# Side-chain replacements in an antibody Fv against ribosomal protein L25

The target is 50S ribosomal protein L25 from Enterobacterales.

Target sequence: MNKIKIFKRKITGKKSNKLLRINDKIPAIIYGNKKKEIPIFINSKDLLNINNDLLNNKYKIIQLINEKNELIRVKISDIQYHPFKLTKIYHIDFLRL

Starting Fv, with VH and VL each numbered sequentially: VH: QVQLQESGPGLVKPSETLSLTCTVSGFIPEYYFDHWVRQAPGKGLEWLGVITEFGEPGYNTPFTSRLTISVDTSKNQFSLKLSSVTAADTAVYYCARAKHNALAHWGQGTLVTVSS VL: EIVLTQSPDFQSVTPKEKVTITCRASQSVGKFLHWYQQKPDQSPKLLIKHATTLQSGIPSRFSGSGSGTDFTLTINSLEAEDAATYYCQQFASGIYTFGQGTKLEIK

Every structure and binding effect described here is inferred by computation, and none has been observed in an experiment.

## 1. VL G94A

What happens when VL G94A adds a methyl group to CDR-L3?

Prediction: The replacement is expected to hurt, so the starting Fv remains the working design. VL Gly94 only grazes target Pro83, Phe84 and Leu86. With alanine, the complex cannot be modelled reliably, leaving no new contacts to inspect. The loop may need glycine's small size or its freedom of backbone shape.

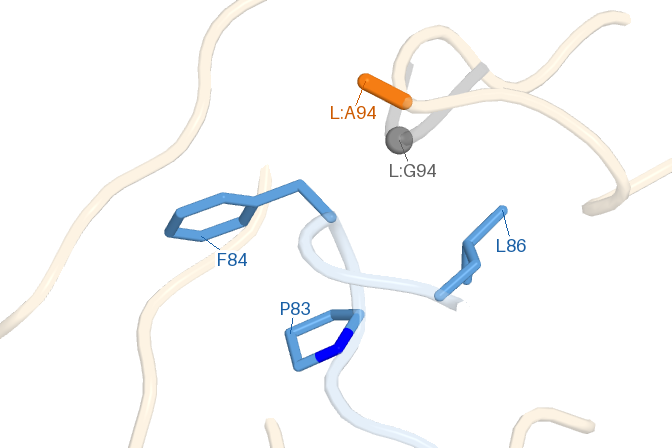
VL G94A near target Pro83, Phe84 and Leu86, with the old residue in gray, the new one in orange and the target's residues in blue. Only one of the repeated predictions is pictured each time, with dashes for its possible hydrogen bonds; some don't hold up in repeat predictions, and the text doesn't count them.

## 2. VL F91L

Does CDR-L3 need the aromatic ring that VL F91L removes?

Prediction: Leucine is predicted to be tolerated, with no clear gain, and is not adopted. VL Phe91 rests against target Leu86, which leucine scarcely reaches. VL Phe32 also loses its contact with that residue, while VH Tyr32 gains packing and a hydrogen bond with target Lys14. These shifts may offset one another.

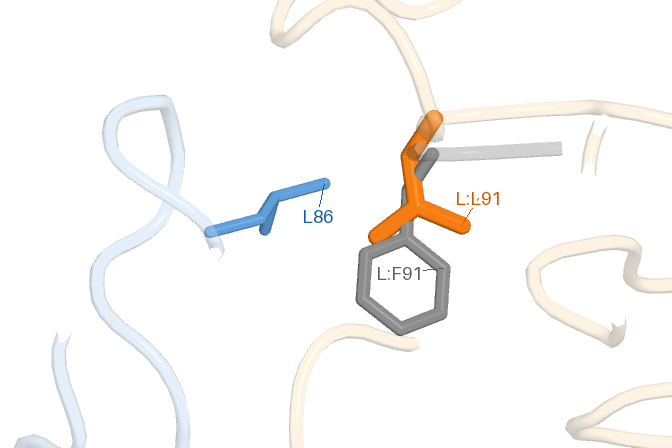
VL F91L beside target Leu86.

## 3. VH F33L

How does the same exchange fare in CDR-H1, as VH F33L?

Prediction: This candidate underperforms in silico and is set aside. VH Phe33 lies against target Gln80, His82, Pro83 and Tyr90. No dependable placement emerges for the leucine variant, but a broad, flat ring plausibly covers this patch better than a branched side chain.

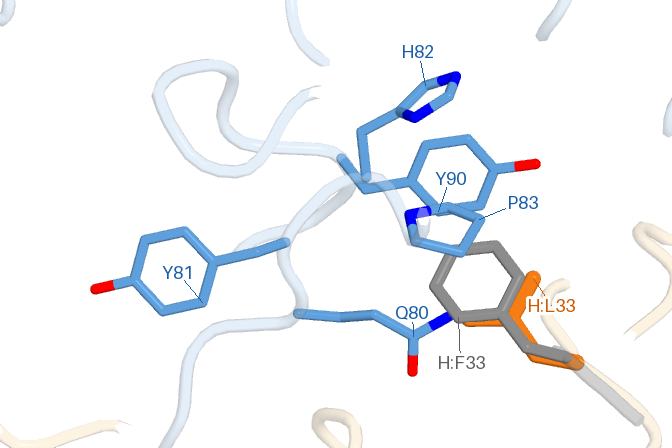
VH F33L among target Gln80, Tyr81, His82, Pro83 and Tyr90.

## 4. VL L33F

What does extra bulk in CDR-L1 do when introduced by VL L33F?

Prediction: The modelled interaction is essentially unchanged, and the working design keeps leucine. Neither side chain makes lasting contact with the target, which probably explains why the added hydrophobic surface earns nothing.

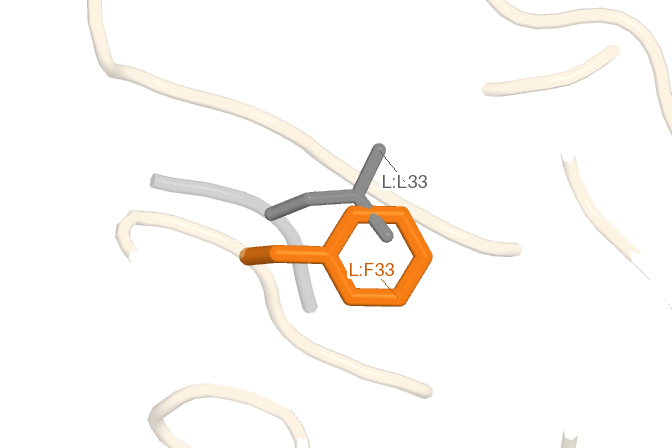
VL L33F, with no target residue near enough to draw.

## 5. VH Y31R

What follows when VH Y31R trades an aromatic ring in CDR-H1 for a positive charge?

Prediction: The replacement is predicted to strengthen binding and enters the working design. Tyrosine packs against target Gln80, Tyr90 and His91 and hydrogen-bonds to His91. Arginine still lies against Gln80 and His91, hydrogen-bonds to Gln80 and adds a salt bridge to target Asp93.

Elsewhere, VH Lys99 engages target Asp78 and Gln80, while VH Glu30 lets go of target Gly13. Pairing positive charges with the two aspartates on the target's strands is a likely source of the gain.

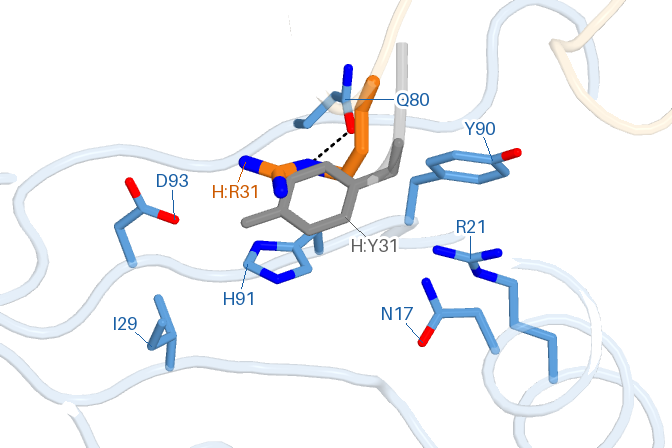
VH Y31R with nearby target residues including Gln80, Tyr90, His91 and Asp93.

## 6. VH K99L

Can a hydrophobic side chain stand in for lysine in CDR-H3, as in VH K99L?

Prediction: The modelled interaction gets weaker, so lysine stays. VH Lys99 forms a salt bridge with target Asp78, and its backbone hydrogen-bonds to target Gln80. Leucine holds no steady contact. New hydrogen bonds elsewhere, from VH Glu30 to target Asn17 and from VH Asn101 to the backbone of target Tyr81, apparently fail to compensate.

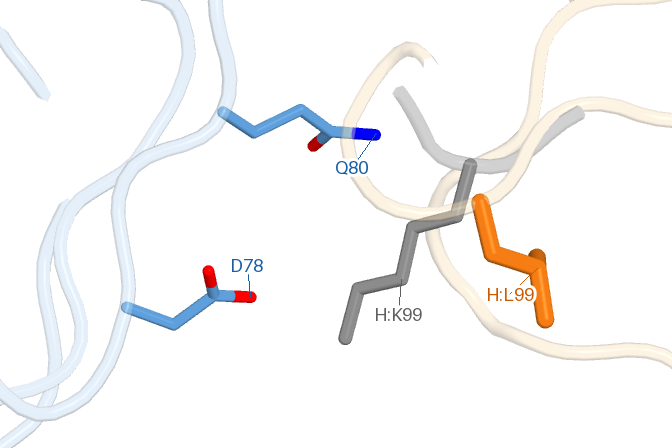
VH K99L near target Asp78 and Gln80.

## 7. VH E53I

What if VH E53I makes an acidic position in CDR-H2 nonpolar?

Prediction: Isoleucine is predicted to weaken binding and is not carried forward. VH Glu53 lies against target Lys14 and Tyr90 and hydrogen-bonds to the tyrosine. Isoleucine keeps only the Lys14 contact. Its side chain cannot accept a hydrogen bond, and losing Tyr90 is the probable cost.

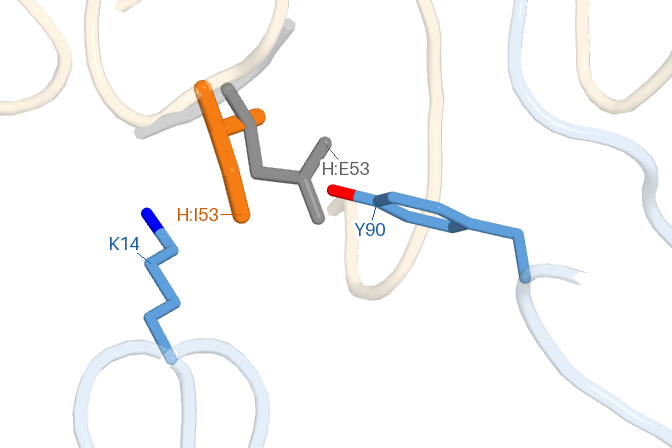
VH E53I beside target Lys14 and Tyr90.

## 8. VH E53D

What if VH E53D keeps the acid but shortens it by one carbon?

Prediction: This candidate outperforms the working design in silico and takes its place. Aspartate preserves the hydrogen bond to target Tyr90 while giving up the packing against that residue and target Lys14. Alongside the isoleucine result, this suggests that the carboxylate matters more than bulk. The contacts do not explain why shorter is better, though aspartate has less flexibility to lose on binding.

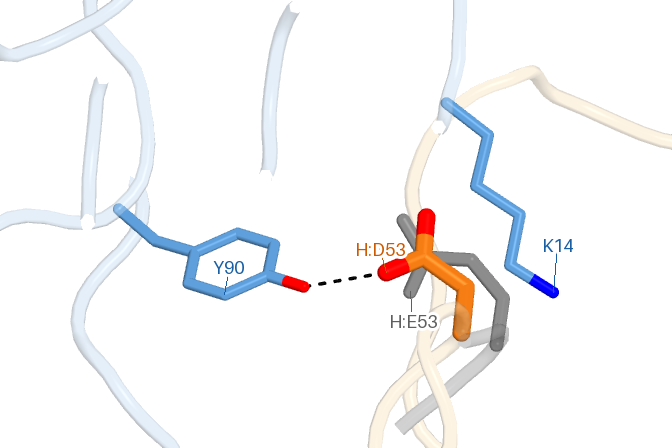
VH E53D beside target Lys14 and Tyr90.

## 9. VH H100F

How does CDR-H3 respond when VH H100F swaps a polar ring for a nonpolar one?

Prediction: The swap is expected to hurt, and histidine is retained. VH His100 hydrogen-bonds to target Asp78 and the backbone of target Ile79, and rests against target Gln80. Phenylalanine touches all of these plus target Asp93 but forms no hydrogen bonds, and VH Lys99 loses its backbone bond to Gln80. Wider packing seems a poor trade when it covers polar groups without offering them partners.

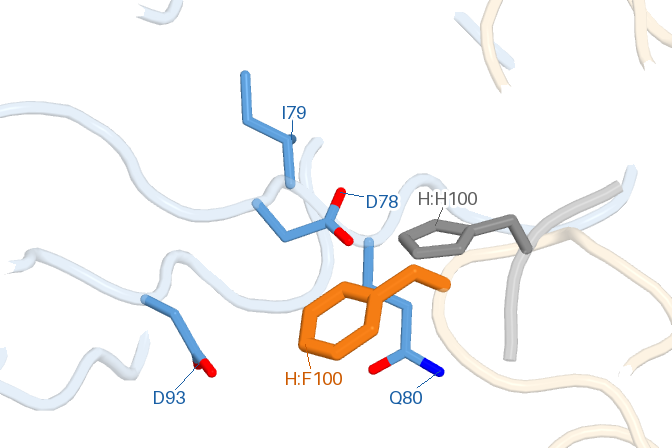
VH H100F among target Asp78, Ile79, Gln80 and Asp93.

## 10. VH R31Y

With VH Asp53 in place, what does restoring tyrosine through VH R31Y do?

Prediction: The reversal is predicted to be damaging, so arginine remains. Tyrosine packs against target Gln80, Tyr90 and His91 and keeps a hydrogen bond to His91. However, the salt bridge to target Asp93 and the hydrogen bonds to Gln80 disappear, supporting the idea that this site favors polar pairing over aromatic coverage.

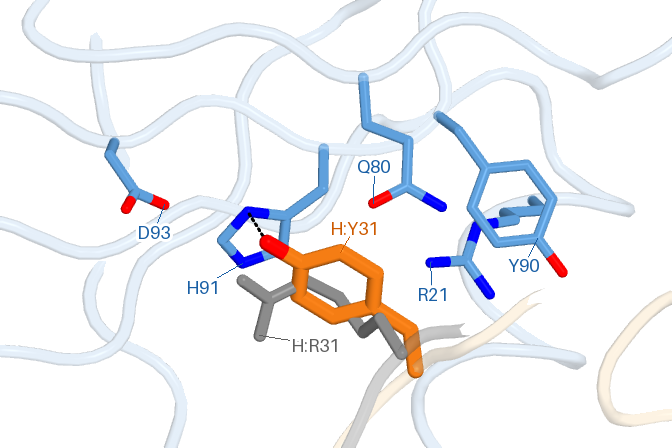
VH R31Y near target Arg21, Gln80, Tyr90, His91 and Asp93.

## 11. VH P57V

Does it matter if VH P57V removes a proline from CDR-H2?

Prediction: Valine is expected to make little difference and is not taken up. Both residues merely brush target Phe84. Neither this peripheral contact nor proline's restraint on the backbone appears decisive.

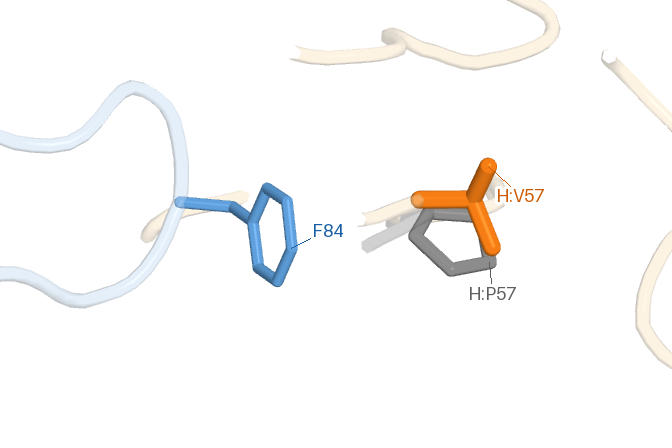
VH P57V next to target Phe84.

## 12. VH R31D

What comes of reversing a charge in CDR-H1 with VH R31D?

Prediction: The modelled interaction gets much weaker, and the candidate is dropped. Aspartate finds a salt bridge with target Arg21 and keeps the backbone hydrogen bond to target Gln80, but loses arginine's contacts with target His91 and Asp93. VH Lys99 also loses its backbone bond to Gln80. An acid near Asp93 may turn attraction into repulsion, which would explain why it costs more than neutral tyrosine.

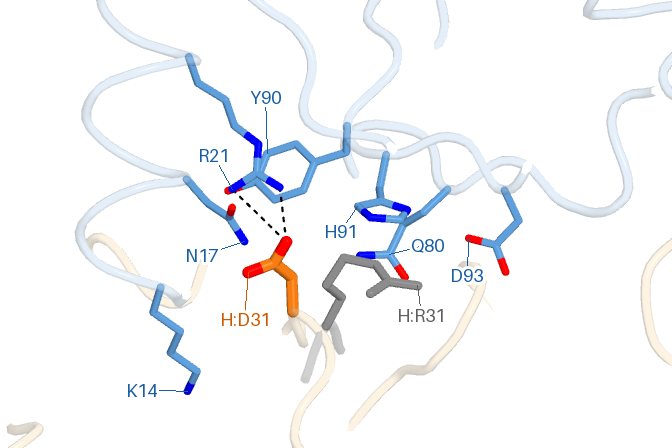
VH R31D with surrounding target residues including Arg21, Gln80, His91 and Asp93.

## 13. VH F54D

What happens when VH F54D puts a small acid in place of a ring in CDR-H2?

Prediction: The replacement is predicted to be advantageous and joins VH Arg31 and Asp53 in the working design. Phenylalanine leans on target Lys18, Arg21 and Tyr90. Aspartate still packs against Lys18 and Tyr90, and now forms a salt bridge with Arg21. Its side chain hydrogen-bonds to Tyr90, and its backbone to both Lys18 and Tyr90.

VH Asp53 also gains contact with target Lys14, although VH Arg31 loses its side-chain bond to target Gln80. This helical part of the target is rich in positive charge, so an acid probably complements it better than a hydrophobic ring.

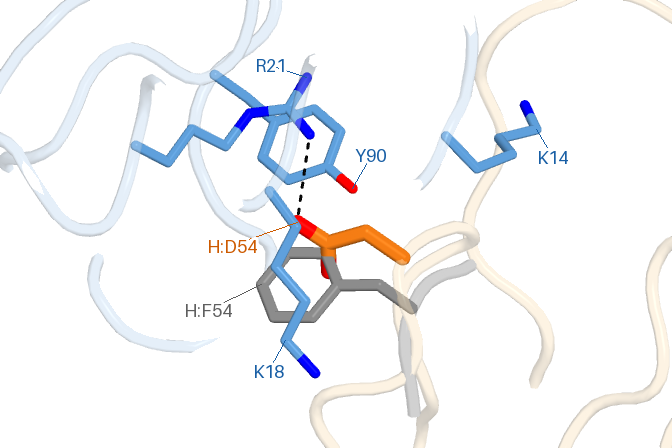
VH F54D among target Lys14, Lys18, Arg21 and Tyr90.

## 14. VH F33H

Can a smaller, more polar ring serve in CDR-H1, as in VH F33H?

Prediction: Histidine underperforms in silico, and phenylalanine stays. Both rings contact target Gln80, Pro83 and Tyr90, so their partners alone do not explain the difference. Elsewhere, VH Asp54 loses its packing against Tyr90, while VH Asn101 gains a hydrogen bond to the Pro83 backbone. Given the leucine result, the site may want a side chain that is both aromatic and hydrophobic.

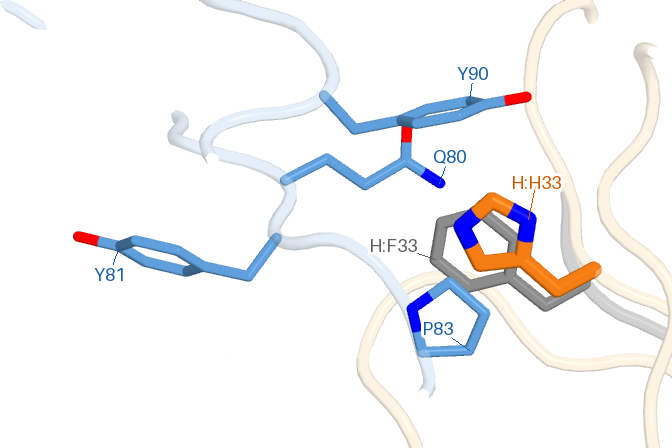
VH F33H near target Gln80, Tyr81, Pro83 and Tyr90.

## 15. VH R31Y

How does VH R31Y fare now that VH Asp54 is also present?

Prediction: Tyrosine is again predicted to weaken binding and is left out. It preserves the packing and hydrogen bond with target His91 and touches target Tyr90, but gives up the salt bridge to target Asp93 and the backbone bond to target Gln80. The preference for arginine thus holds across the changes in CDR-H2.

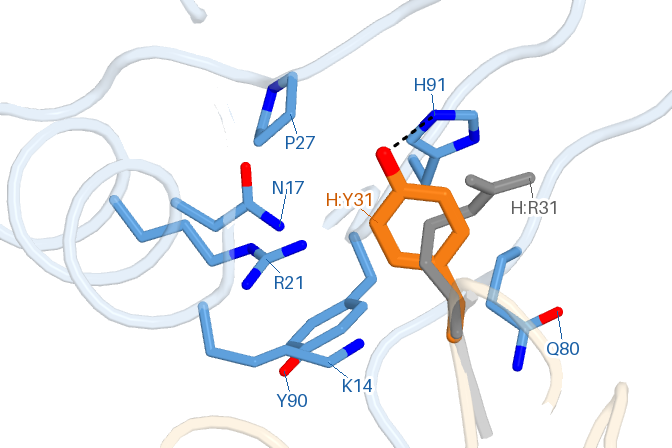
VH R31Y with neighboring target residues including Gln80, Tyr90 and His91.

## 16. VH T52I

What does a larger, nonpolar side chain bring to CDR-H2 in VH T52I?

Prediction: Isoleucine is expected to hurt, so threonine is kept. It adds target His82 to threonine's contacts with target Pro83 and Tyr90. Meanwhile, VH Asp53 loses its salt bridge to target Lys14, and the backbones of VH Glu30 and Asp54 lose hydrogen bonds to target Lys14 and Lys18, respectively. The extra bulk may shift the loops away from these lysines.

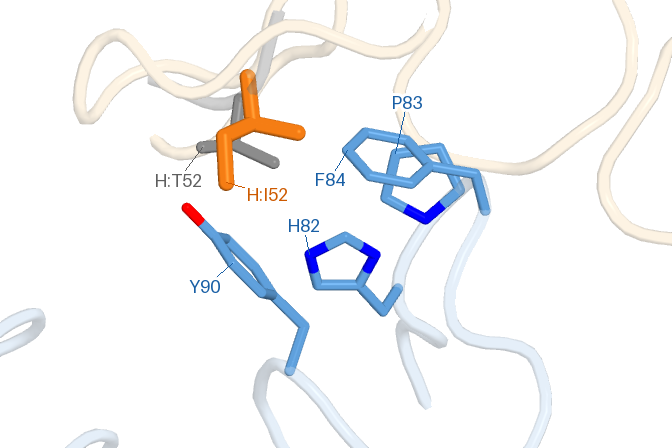
VH T52I beside target His82, Pro83, Phe84 and Tyr90.

## 17. VH F33R

How does another arginine in CDR-H1, introduced by VH F33R, affect the design?

Prediction: It is predicted to be severely damaging and is not adopted. VH Phe33 sits against target Gln80, Pro83 and Tyr90, whereas the arginine variant yields no trustworthy bound arrangement. The cause is therefore uncertain, but burying a charge against proline and tyrosine rings would plausibly be costly.

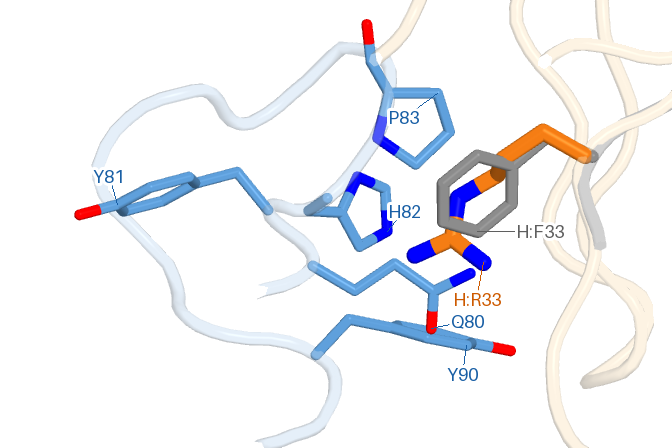
VH F33R laid onto the working design's pose, with target Gln80, Tyr81, His82, Pro83 and Tyr90.

## 18. VH K99V

What does a short, branched side chain do in CDR-H3, as in VH K99V?

Prediction: Valine is predicted to weaken binding greatly, and lysine remains. Like leucine, it loses the salt bridge to target Asp78 and the backbone bond to target Gln80. Packing also lapses between VH Asp54 and target Tyr90, and between VH Thr73 and target Lys14. The missing charge is probably the shared problem, and valine's branching near the backbone may also disturb the loop.

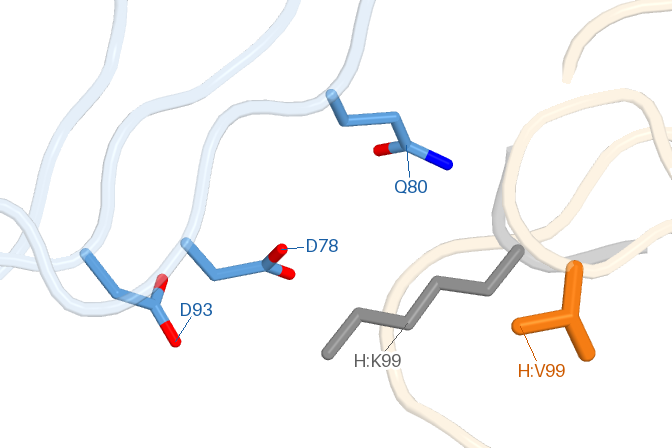
VH K99V near target Asp78, Gln80 and Asp93.

## The resulting design

The best design overall carries VH Y31R, E53D and F54D, with VL unchanged. It far outperforms the starting Fv in silico, and its interface is modelled with confidence.

Final sequence: VH: QVQLQESGPGLVKPSETLSLTCTVSGFIPERYFDHWVRQAPGKGLEWLGVITDDGEPGYNTPFTSRLTISVDTSKNQFSLKLSSVTAADTAVYYCARAKHNALAHWGQGTLVTVSS VL: EIVLTQSPDFQSVTPKEKVTITCRASQSVGKFLHWYQQKPDQSPKLLIKHATTLQSGIPSRFSGSGSGTDFTLTINSLEAEDAATYYCQQFASGIYTFGQGTKLEIK

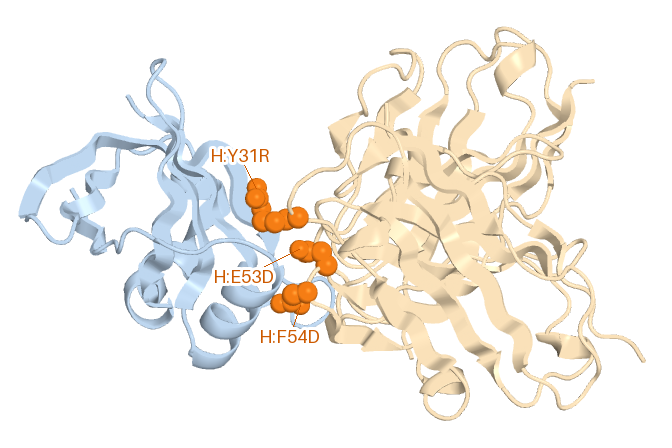
The whole final complex, with the target in pale blue, the binder in pale orange and the side chains that differ from the start as orange spheres.

## What this target wants from a binder

The predictions favor charges matched to each patch of the target. On its strands, Asp93 and Asp78 call for long, positive side chains, supplied by VH Arg31 and Lys99, with VH His100 as a further hydrogen-bonding partner for Asp78. The target's helical Lys14, Lys18 and Arg21 favor short acids, VH Asp53 and Asp54, which also hydrogen-bond to target Tyr90.

Against target Gln80, Pro83 and Tyr90, the preferred side chain is the hydrophobic ring of VH Phe33, with compact VH Thr52 nearby. The target loop from His82 to Leu86 also meets VH Val50 and Glu56 and VL Phe32 and Tyr96, although no candidate tests those positions.

The predictions argue most strongly against an acid at VH 31, arginine at VH 33 and valine at VH 99. They also disfavor tyrosine at VH 31, leucine or histidine at VH 33, alanine at VL 94, and the nonpolar replacements tried at VH 52, 53, 99 and 100. On this surface, extra packing is not expected to help when it costs a well-placed salt bridge or hydrogen bond.